The target is a corrinoid adenosyltransferase from Bacteriovoracales.

Target sequence: MAKSKVYTRSGDKGQTGLVGGSRISKGSDLIDLYGEVDELNSHLGVATTLINDKALLEDLHTIQVKLFDLGSNLACEVEKRLQFKLPQLSKQDVDWLEQKIDKLDTELEPLKYFVLPGGSQACAVLHVCRTVCRRVERKMVAHLAVEDTPESSREYINRLSDYFFVLSRYINKVEGKAEIYWVPKKD

Starting nanobody, numbered sequentially along the chain: EVQLVESGGGLVQPGRSLTLSCAASGFTFDKYIMGWYRQAPGKQRELVAAIANEATLYADSVKGRFTISRDNAKNSIYLQMNSLRPEDTALYYCARARIPGDLGSFNVWGQGTQVTVSS

In silico complex, binder last:
Amino acid sequence: MAKSKVYTRSGDKGQTGLVGGSRISKGSDLIDLYGEVDELNSHLGVATTLINDKALLEDLHTIQVKLFDLGSNLACEVEKRLQFKLPQLSKQDVDWLEQKIDKLDTELEPLKYFVLPGGSQACAVLHVCRTVCRRVERKMVAHLAVEDTPESSREYINRLSDYFFVLSRYINKVEGKAEIYWVPKKD
Amino acid sequence: EVQLVESGGGLVQPGRSLTLSCAASGFTFDKYIMGWYRQAPGKQRELVAAIANEATLYADSVKGRFTISRDNAKNSIYLQMNSLRPEDTALYYCARARIPGDLGSFNVWGQGTQVTVSS
Repeated sequence: MAKSKVYTRSGDKGQTGLVGGSRISKGSDLIDLYGEVDELNSHLGVATTLINDKALLEDLHTIQVKLFDLGSNLACEVEKRLQFKLPQLSKQDVDWLEQKIDKLDTELEPLKYFVLPGGSQACAVLHVCRTVCRRVERKMVAHLAVEDTPESSREYINRLSDYFFVLSRYINKVEGKAEIYWVPKKD
Repeated sequence: EVQLVESGGGLVQPGRSLTLSCAASGFTFDKYIMGWYRQAPGKQRELVAAIANEATLYADSVKGRFTISRDNAKNSIYLQMNSLRPEDTALYYCARARIPGDLGSFNVWGQGTQVTVSS
């Protein structure tokens, strides 16, 4: 992975070698992360009220369950997650998102212009989900050491933001709403 | 595997021109927004230009001097740099948007090609 990833600024103290470095703020960071995942899941709940396709709703409810599973692990001390046998995310969950993205993408044309978030109400809310999802990812990277991070969870959150973008475009298409393009001034 | 390979950098005198190229592979090229970034010593990496399939966007500092273009048949983008100035000296990176249509996040990068503008 190139070190030019946009959200990897979590090493902004210039101490990328400080692996798992501080245990000082773990409790408050975990509560905050749980709250961030809960907020994401709540926005996704709003999106489900705006989408009528039953297959999509099943997919979104699956995602909501996985976000609850993630939140449960974040709210739990690392040592006790296995003791309590909390549901875990896995590579299969990431693969599932990738398969859903790939399927949706086959229905979408390449973009000629830059797009703004908007169109249908469902599309707009899915963009909120996308940006909140990216904030969750940044906070996970900033506050969790690799060894404390629930399995596959960084990959899942990363891929989930991609899913929300692709789904937002798909929703506009199936609802017959034009994408909102950013159009530079003609000058 | 997704790869971006830049070429065309070098040492040039102020006022001269240079064309950078980026060859891409490993993805459906025409679905992605592509861009050029640059990083001068001691500075943050900054966007120079971005291109969808038709629309382009330029940093204010290069408007009118630089032109980004793409050739989807060759899976390539280009940066024509005219009227080069010493402040254009930087390592120039080809970049691909993380997902189709998203200008806010570029996550695939080439190794960069050095452009040095000096007497």

All structures and outcomes here are computed predictions, and none has been tested by experiment.

## Design 1

Q: What happens when the starting nanobody receives A52I and A55Y in CDR2, along with P100L in CDR3?

A: The combination is predicted to destabilize the complex, so the starting nanobody remains the parent, the design on which the next mutations are made. Binder A52 and A55 rest against target Y113 and F114, and A55 forms a backbone hydrogen bond with target K112. Binder P100 only grazes target L111 and F165. The mutant cannot be placed reliably on the target. Bulkier side chains may crowd the CDR2 contact, but no single mutation can be blamed.

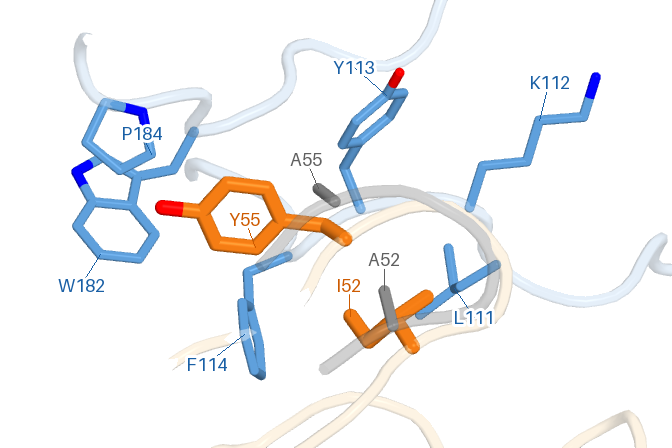
A55Y and A52I beside target L111 to F114, W182 and P184, with old side chains in gray, new ones in orange and target residues in blue. Here and below, any dashes link polar atoms that lie close in one sampled model; the discussion ignores those that don't recur across predictions.

## Design 2

Q: How does I99Y, in CDR3, affect the complex?

A: The modelled interaction gets stronger, and this design becomes the parent. Isoleucine lay against target D162 and F165. Tyrosine keeps the F165 contact, reaches target R130 and R134, and hydrogen bonds to target S161. A ring with a polar tip seems to suit this mixed aromatic and polar surface, enough to outweigh a lost salt bridge between binder D102 and target R134.

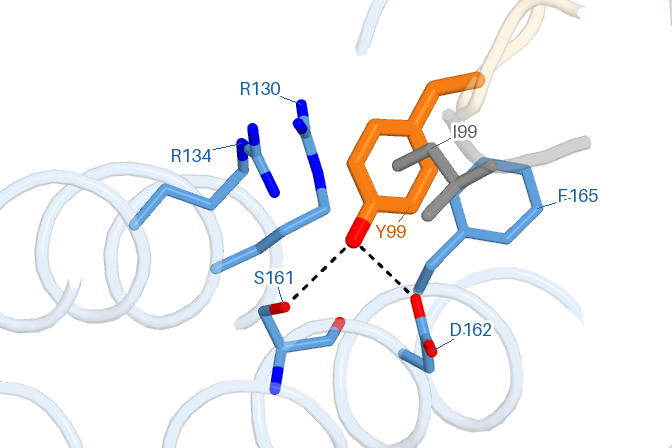
I99Y among target R130, R134, S161, D162 and F165, with the old binder overlaid on the new pose.

## Design 3

Q: What does K31W do in CDR1?

A: The predicted stability is about the same, and the mutation is not kept. Lysine engaged target D105 through packing, a salt bridge and a hydrogen bond to its backbone. Tryptophan instead lies along target L108, E109 and P110. Elsewhere, binder E54 gains contact with target Y113, while binder A55 loses its backbone bond to target K112. The gains and losses appear to cancel.

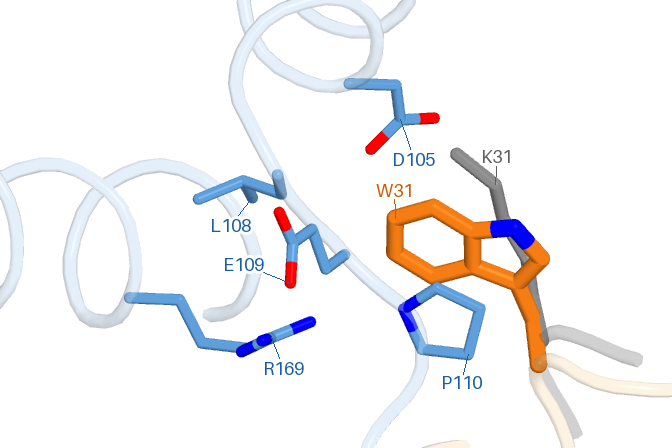
K31W with target D105, L108, E109, P110 and R169.

## Design 4

Q: N107R adds a positive charge to CDR3. What follows?

A: It is predicted to stabilize the complex and is carried forward. Asparagine had no consistent partner. Arginine forms salt bridges with target E137 and D162, leans on target N158 and hydrogen bonds to target S161, which probably offsets its closeness to the positive target R134.

The nanobody also shifts. Binder R98 leaves target R134 and E137 and pairs with target D105, while binder K31 loses its salt bridge to that aspartate. Binder N53 gains a backbone bond with target L111. Some of the benefit may come from this rearrangement.

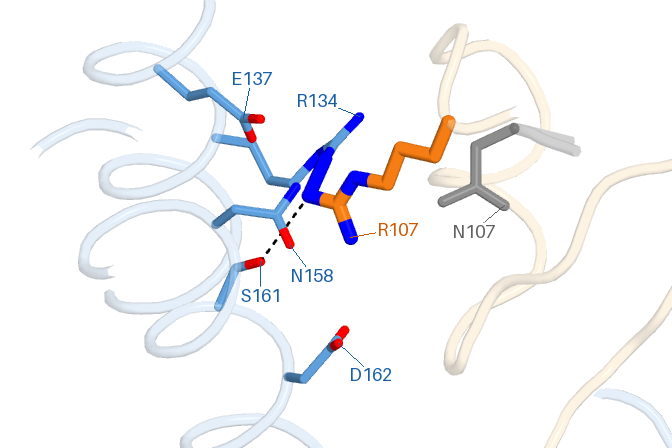
N107R with target R134, E137, N158, S161 and D162.

## Design 5

Q: How does K31W fare in the parent carrying I99Y and N107R?

A: This time the modelled interaction strengthens, and W31 joins the parent. Here lysine touched target D105 and bonded to its backbone, but made no salt bridge. Tryptophan covers target D105 as well as L108, E109 and P110. The likely difference from design 3 is that there is no longer a salt bridge to give up, and the ring keeps contact with D105. A mutation's value can depend on the rest of the binder.

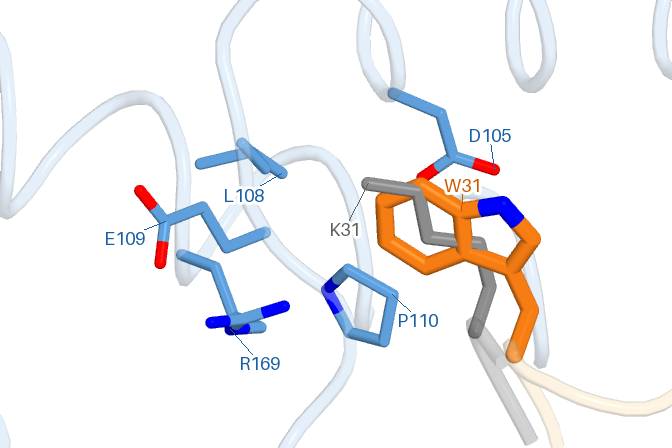
K31W beside target D105, L108 to P110, and R169.

## Design 6

Q: What is the result of D30N in CDR1 with D102G and S105Y in CDR3?

A: The modelled interaction gets much weaker, and the parent stays. Binder D30 hardly met target P110, but in this parent binder D102 formed salt bridges with target R130 and R134, and binder S105 hydrogen bonded to R134. The mutant has no dependable pose. Removing these partners of the target's arginines is a plausible cause, though the three mutations cannot be separated.

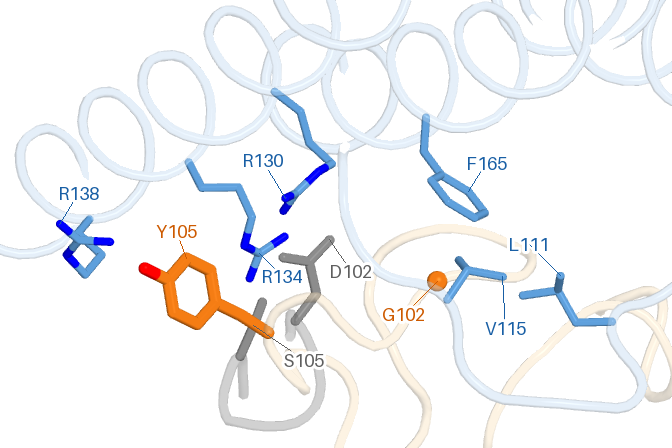
D102G and S105Y, overlaid on the parent's pose, with target residues including R130, R134, R138 and F165.

## Design 7

Q: What does the CDR1 mutation D30L do?

A: It leaves the modelled interaction essentially unchanged and is not adopted. Aspartate only brushed target P110, whereas leucine settles against it. A nonpolar side chain is a reasonable match for proline, but this contact may be too peripheral to matter.

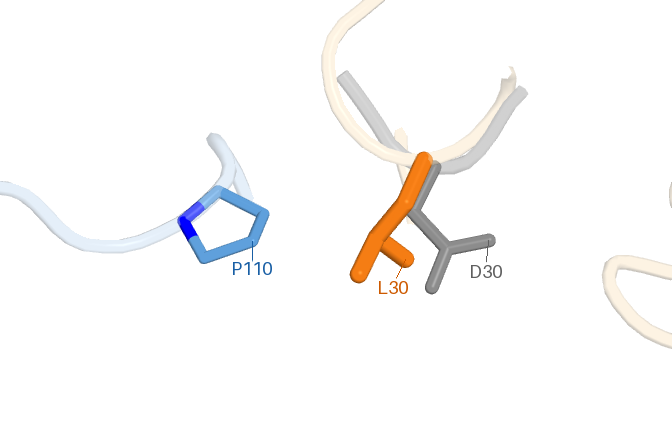
D30L next to target P110.

## Design 8

Q: How does the complex respond to W31R in CDR1?

A: Its predicted stability holds about level, and the parent keeps W31. Tryptophan spanned target D105 and L108 to P110. Arginine still touches D105 and P110 and hydrogen bonds to the backbones of D105 and L108. Against that, it approaches the positive target R169, and binder E54 loses a hydrogen bond to target Y113. Either large side chain seems able to serve this patch, by different chemistry.

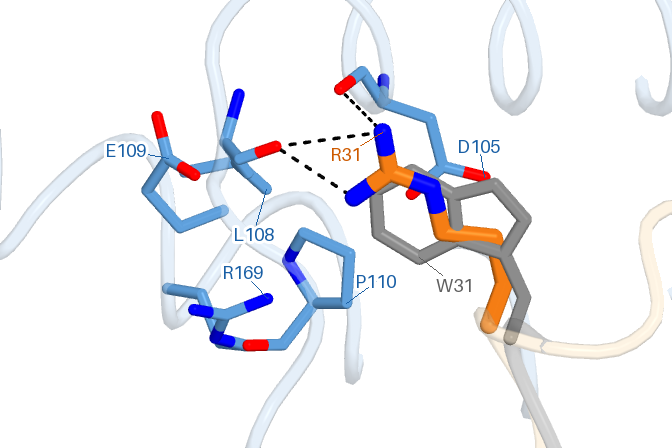
W31R with target D105, L108, E109, P110 and R169.

## Design 9

Q: What comes of R107A in CDR3?

A: It is predicted to destabilize the complex greatly and is dropped. In this parent, arginine lay against target E137 and N158, with a salt bridge to the first and a hydrogen bond to the second. Alanine makes no lasting contact. The nanobody moves, and despite some new contacts, binder N53 and A55 lose their backbone bonds to target L111 and K112, respectively. This suggests that R107 helps position the whole binder.

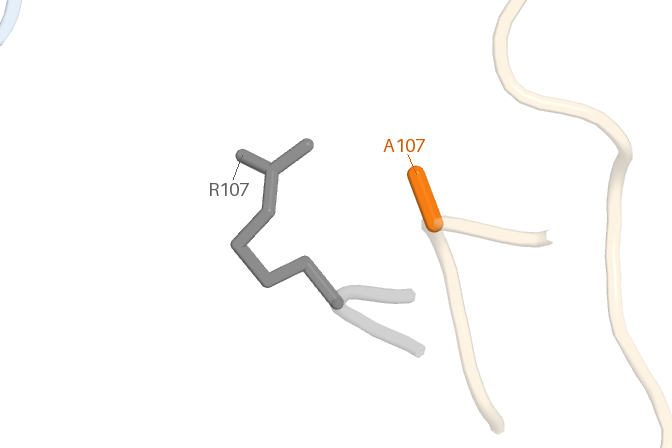
R107A with the old binder overlaid on the new pose, and no target residue near enough to draw.

## Design 10

Q: W31R, A55G and R107L alter one residue in each CDR. What is their joint effect?

A: The modelled interaction weakens sharply, so none is kept. In the parent, W31 covered target D105 and L108 to P110, A55 met target K112 to F114, and R107 held target E137 and N158. No trustworthy pose shows what replaces these contacts. Since W31R alone was neutral and R107A was costly, losing R107 is a reasonable suspect, but this design does not isolate it.

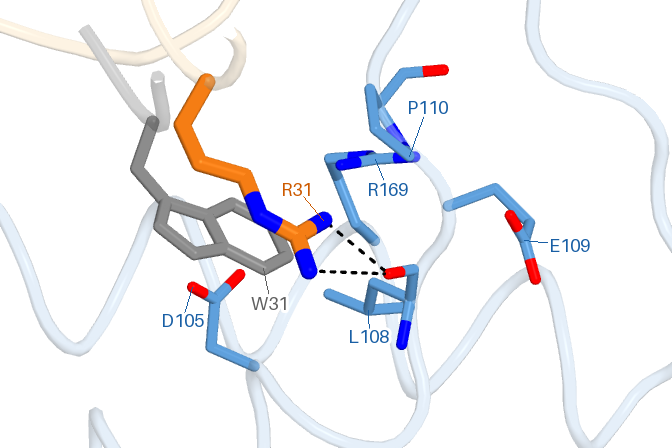
W31R near target D105, L108 to P110, and R169.

## Design 11

Q: What happens with the CDR3 mutation P100L on its own?

A: The complex is predicted to become more stable, making this the new parent. Proline touched target F114, and leucine reaches both F114 and target W182. The longer hydrophobic side chain probably fits this aromatic surface better, and removing proline may also let the loop adjust. P100L was part of design 1, so the CDR2 mutations now look like the likelier problem there, although the parent was different.

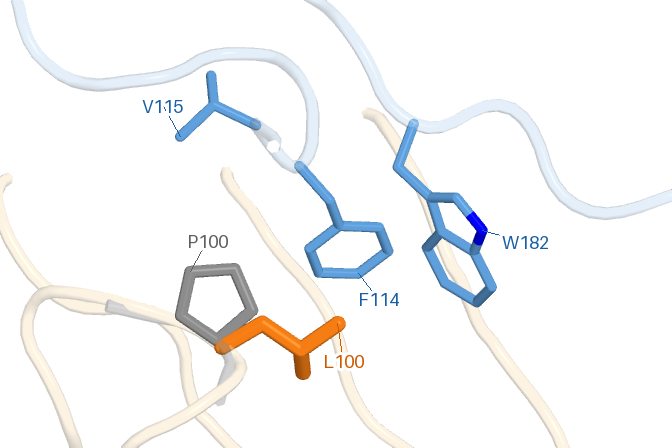
P100L with target F114, V115 and W182.

## Design 12

Q: How do A55G and L57K in CDR2, together with L103Y in CDR3, affect the complex?

A: They are predicted to stabilize it, and all three pass into the parent. Glycine retains the backbone bond with target K112 but gives up alanine's packing against target Y113 and F114. Lysine keeps leucine's contact with target W182 but not with F114. Neither leucine nor tyrosine at binder position 103 holds a steady contact.

These local changes do not explain the gain. It may be indirect, since binder E54 now rests on target Y113 and binder Y99 regains a hydrogen bond to target S161, but no one mutation can take the credit.

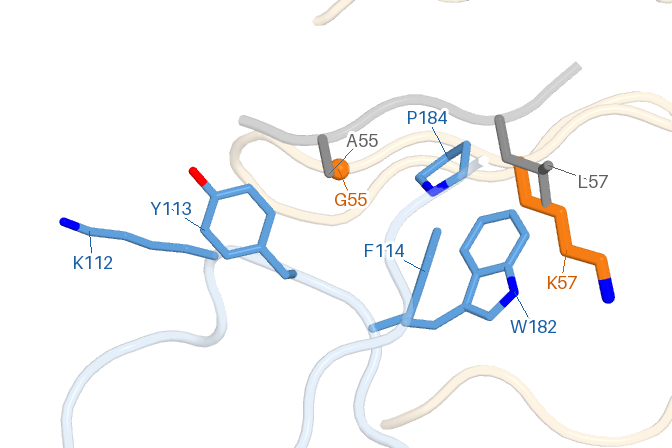
A55G and L57K with target K112, Y113, F114, W182 and P184.

## Design 13

Q: What is the effect of D102W in CDR3?

A: The modelled interaction gets weaker, and D102 is retained. In this parent, aspartate formed salt bridges with target R134 and R138, whereas tryptophan finds no stable partner. The backbone of binder G104 also switches its hydrogen bond from target N158 to R134. A negative charge appears to suit this basic patch better than a large neutral ring.

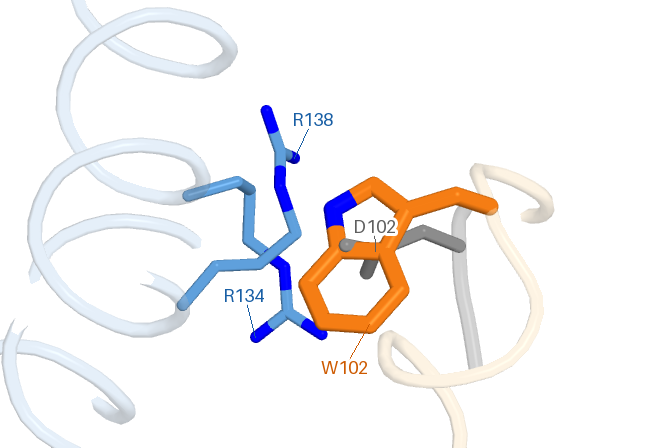
D102W beside target R134 and R138.

## Design 14

Q: How does R107L, in CDR3, fare as a single mutation?

A: It is predicted to destabilize the complex, so the parent is unchanged. Arginine here touched and hydrogen bonded to target N158, though it sat near the positive target R159. Leucine lies against target R154, E155 and N158, but its side chain cannot hydrogen bond. Binder Y99 also loses its bond to target S161, and binder D102 its salt bridge to target R138. Nonpolar packing apparently cannot replace arginine's polar contacts.

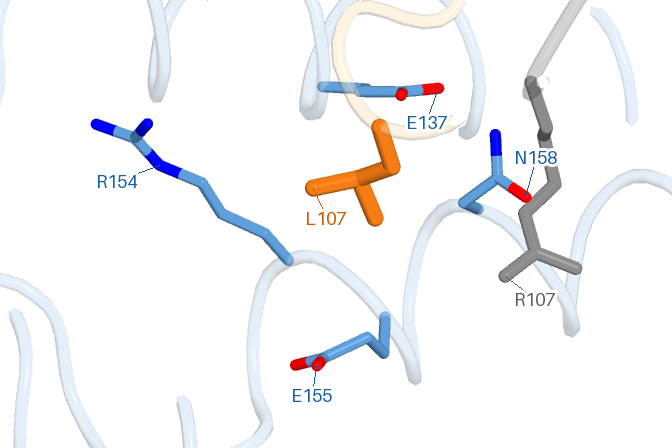
R107L with target E137, R154, E155 and N158, and the old binder overlaid on the new pose.

## Design 15

Q: What results from K57L in CDR2 with Y99S and R107L in CDR3?

A: The modelled interaction becomes far weaker, and the design is set aside. Leucine at binder position 57 keeps contact with target W182 and recovers target F114. Serine, however, only skims target R130 and F165, where tyrosine packed against both and bonded to target S161. Binder L107 loses arginine's hold on target N158, and the nanobody shifts. R107L alone was less damaging, so losing the tyrosine probably adds to the cost, though K57L may also contribute.

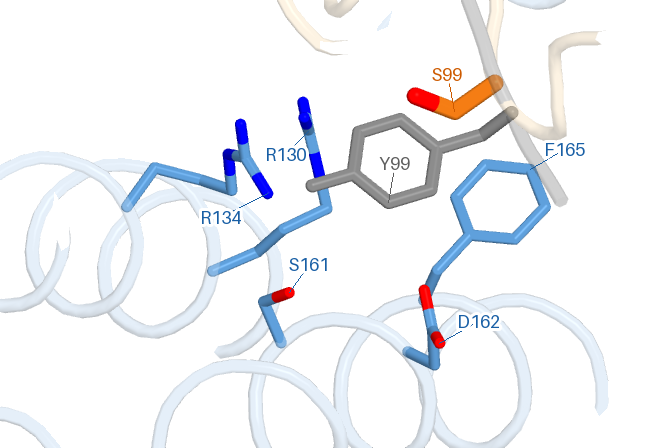
Y99S with target R130, R134, S161, D162 and F165.

## What the predictions favor

The best design overall is design 12, whose modelled interaction is far stronger than the starting nanobody's and whose interface is predicted with confidence. It carries K31W, A55G, L57K, I99Y, P100L, L103Y and N107R.

Final sequence: EVQLVESGGGLVQPGRSLTLSCAASGFTFDWYIMGWYRQAPGKQRELVAAIANEGTKYADSVKGRFTISRDNAKNSIYLQMNSLRPEDTALYYCARARYLGDYGSFRVWGQGTQVTVSS

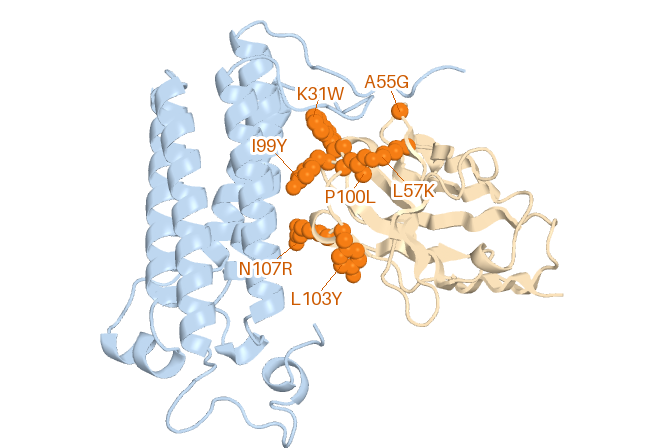
The whole final complex, with the target in pale blue, the binder in pale orange and side chains that differ from the start as orange spheres.

In the binder's CDR3, the predictions favor tyrosine at 99, against target R130, S161 and F165, and a hydrophobic leucine at 100, against target F114. They favor an acidic residue at 102, facing target R134 and R138, and arginine at 107, bonding to target N158. Binder R98 pairs with target D105, although it was never varied.

In CDR1, a large side chain at 31, tryptophan or arginine, suits the target surface from D105 to P110, while position 30 accepts aspartate or leucine. CDR2 residues 53 to 55 pair with the backbone of target L111 and K112, and small residues at 52 and 55 appear preferable, though that evidence comes only from combined mutations.

The predictions argue against alanine or leucine at binder position 107 and against trading the charge at 102 for bulk. Less certainly, they also disfavor shrinking Y99 or crowding CDR2 with large side chains.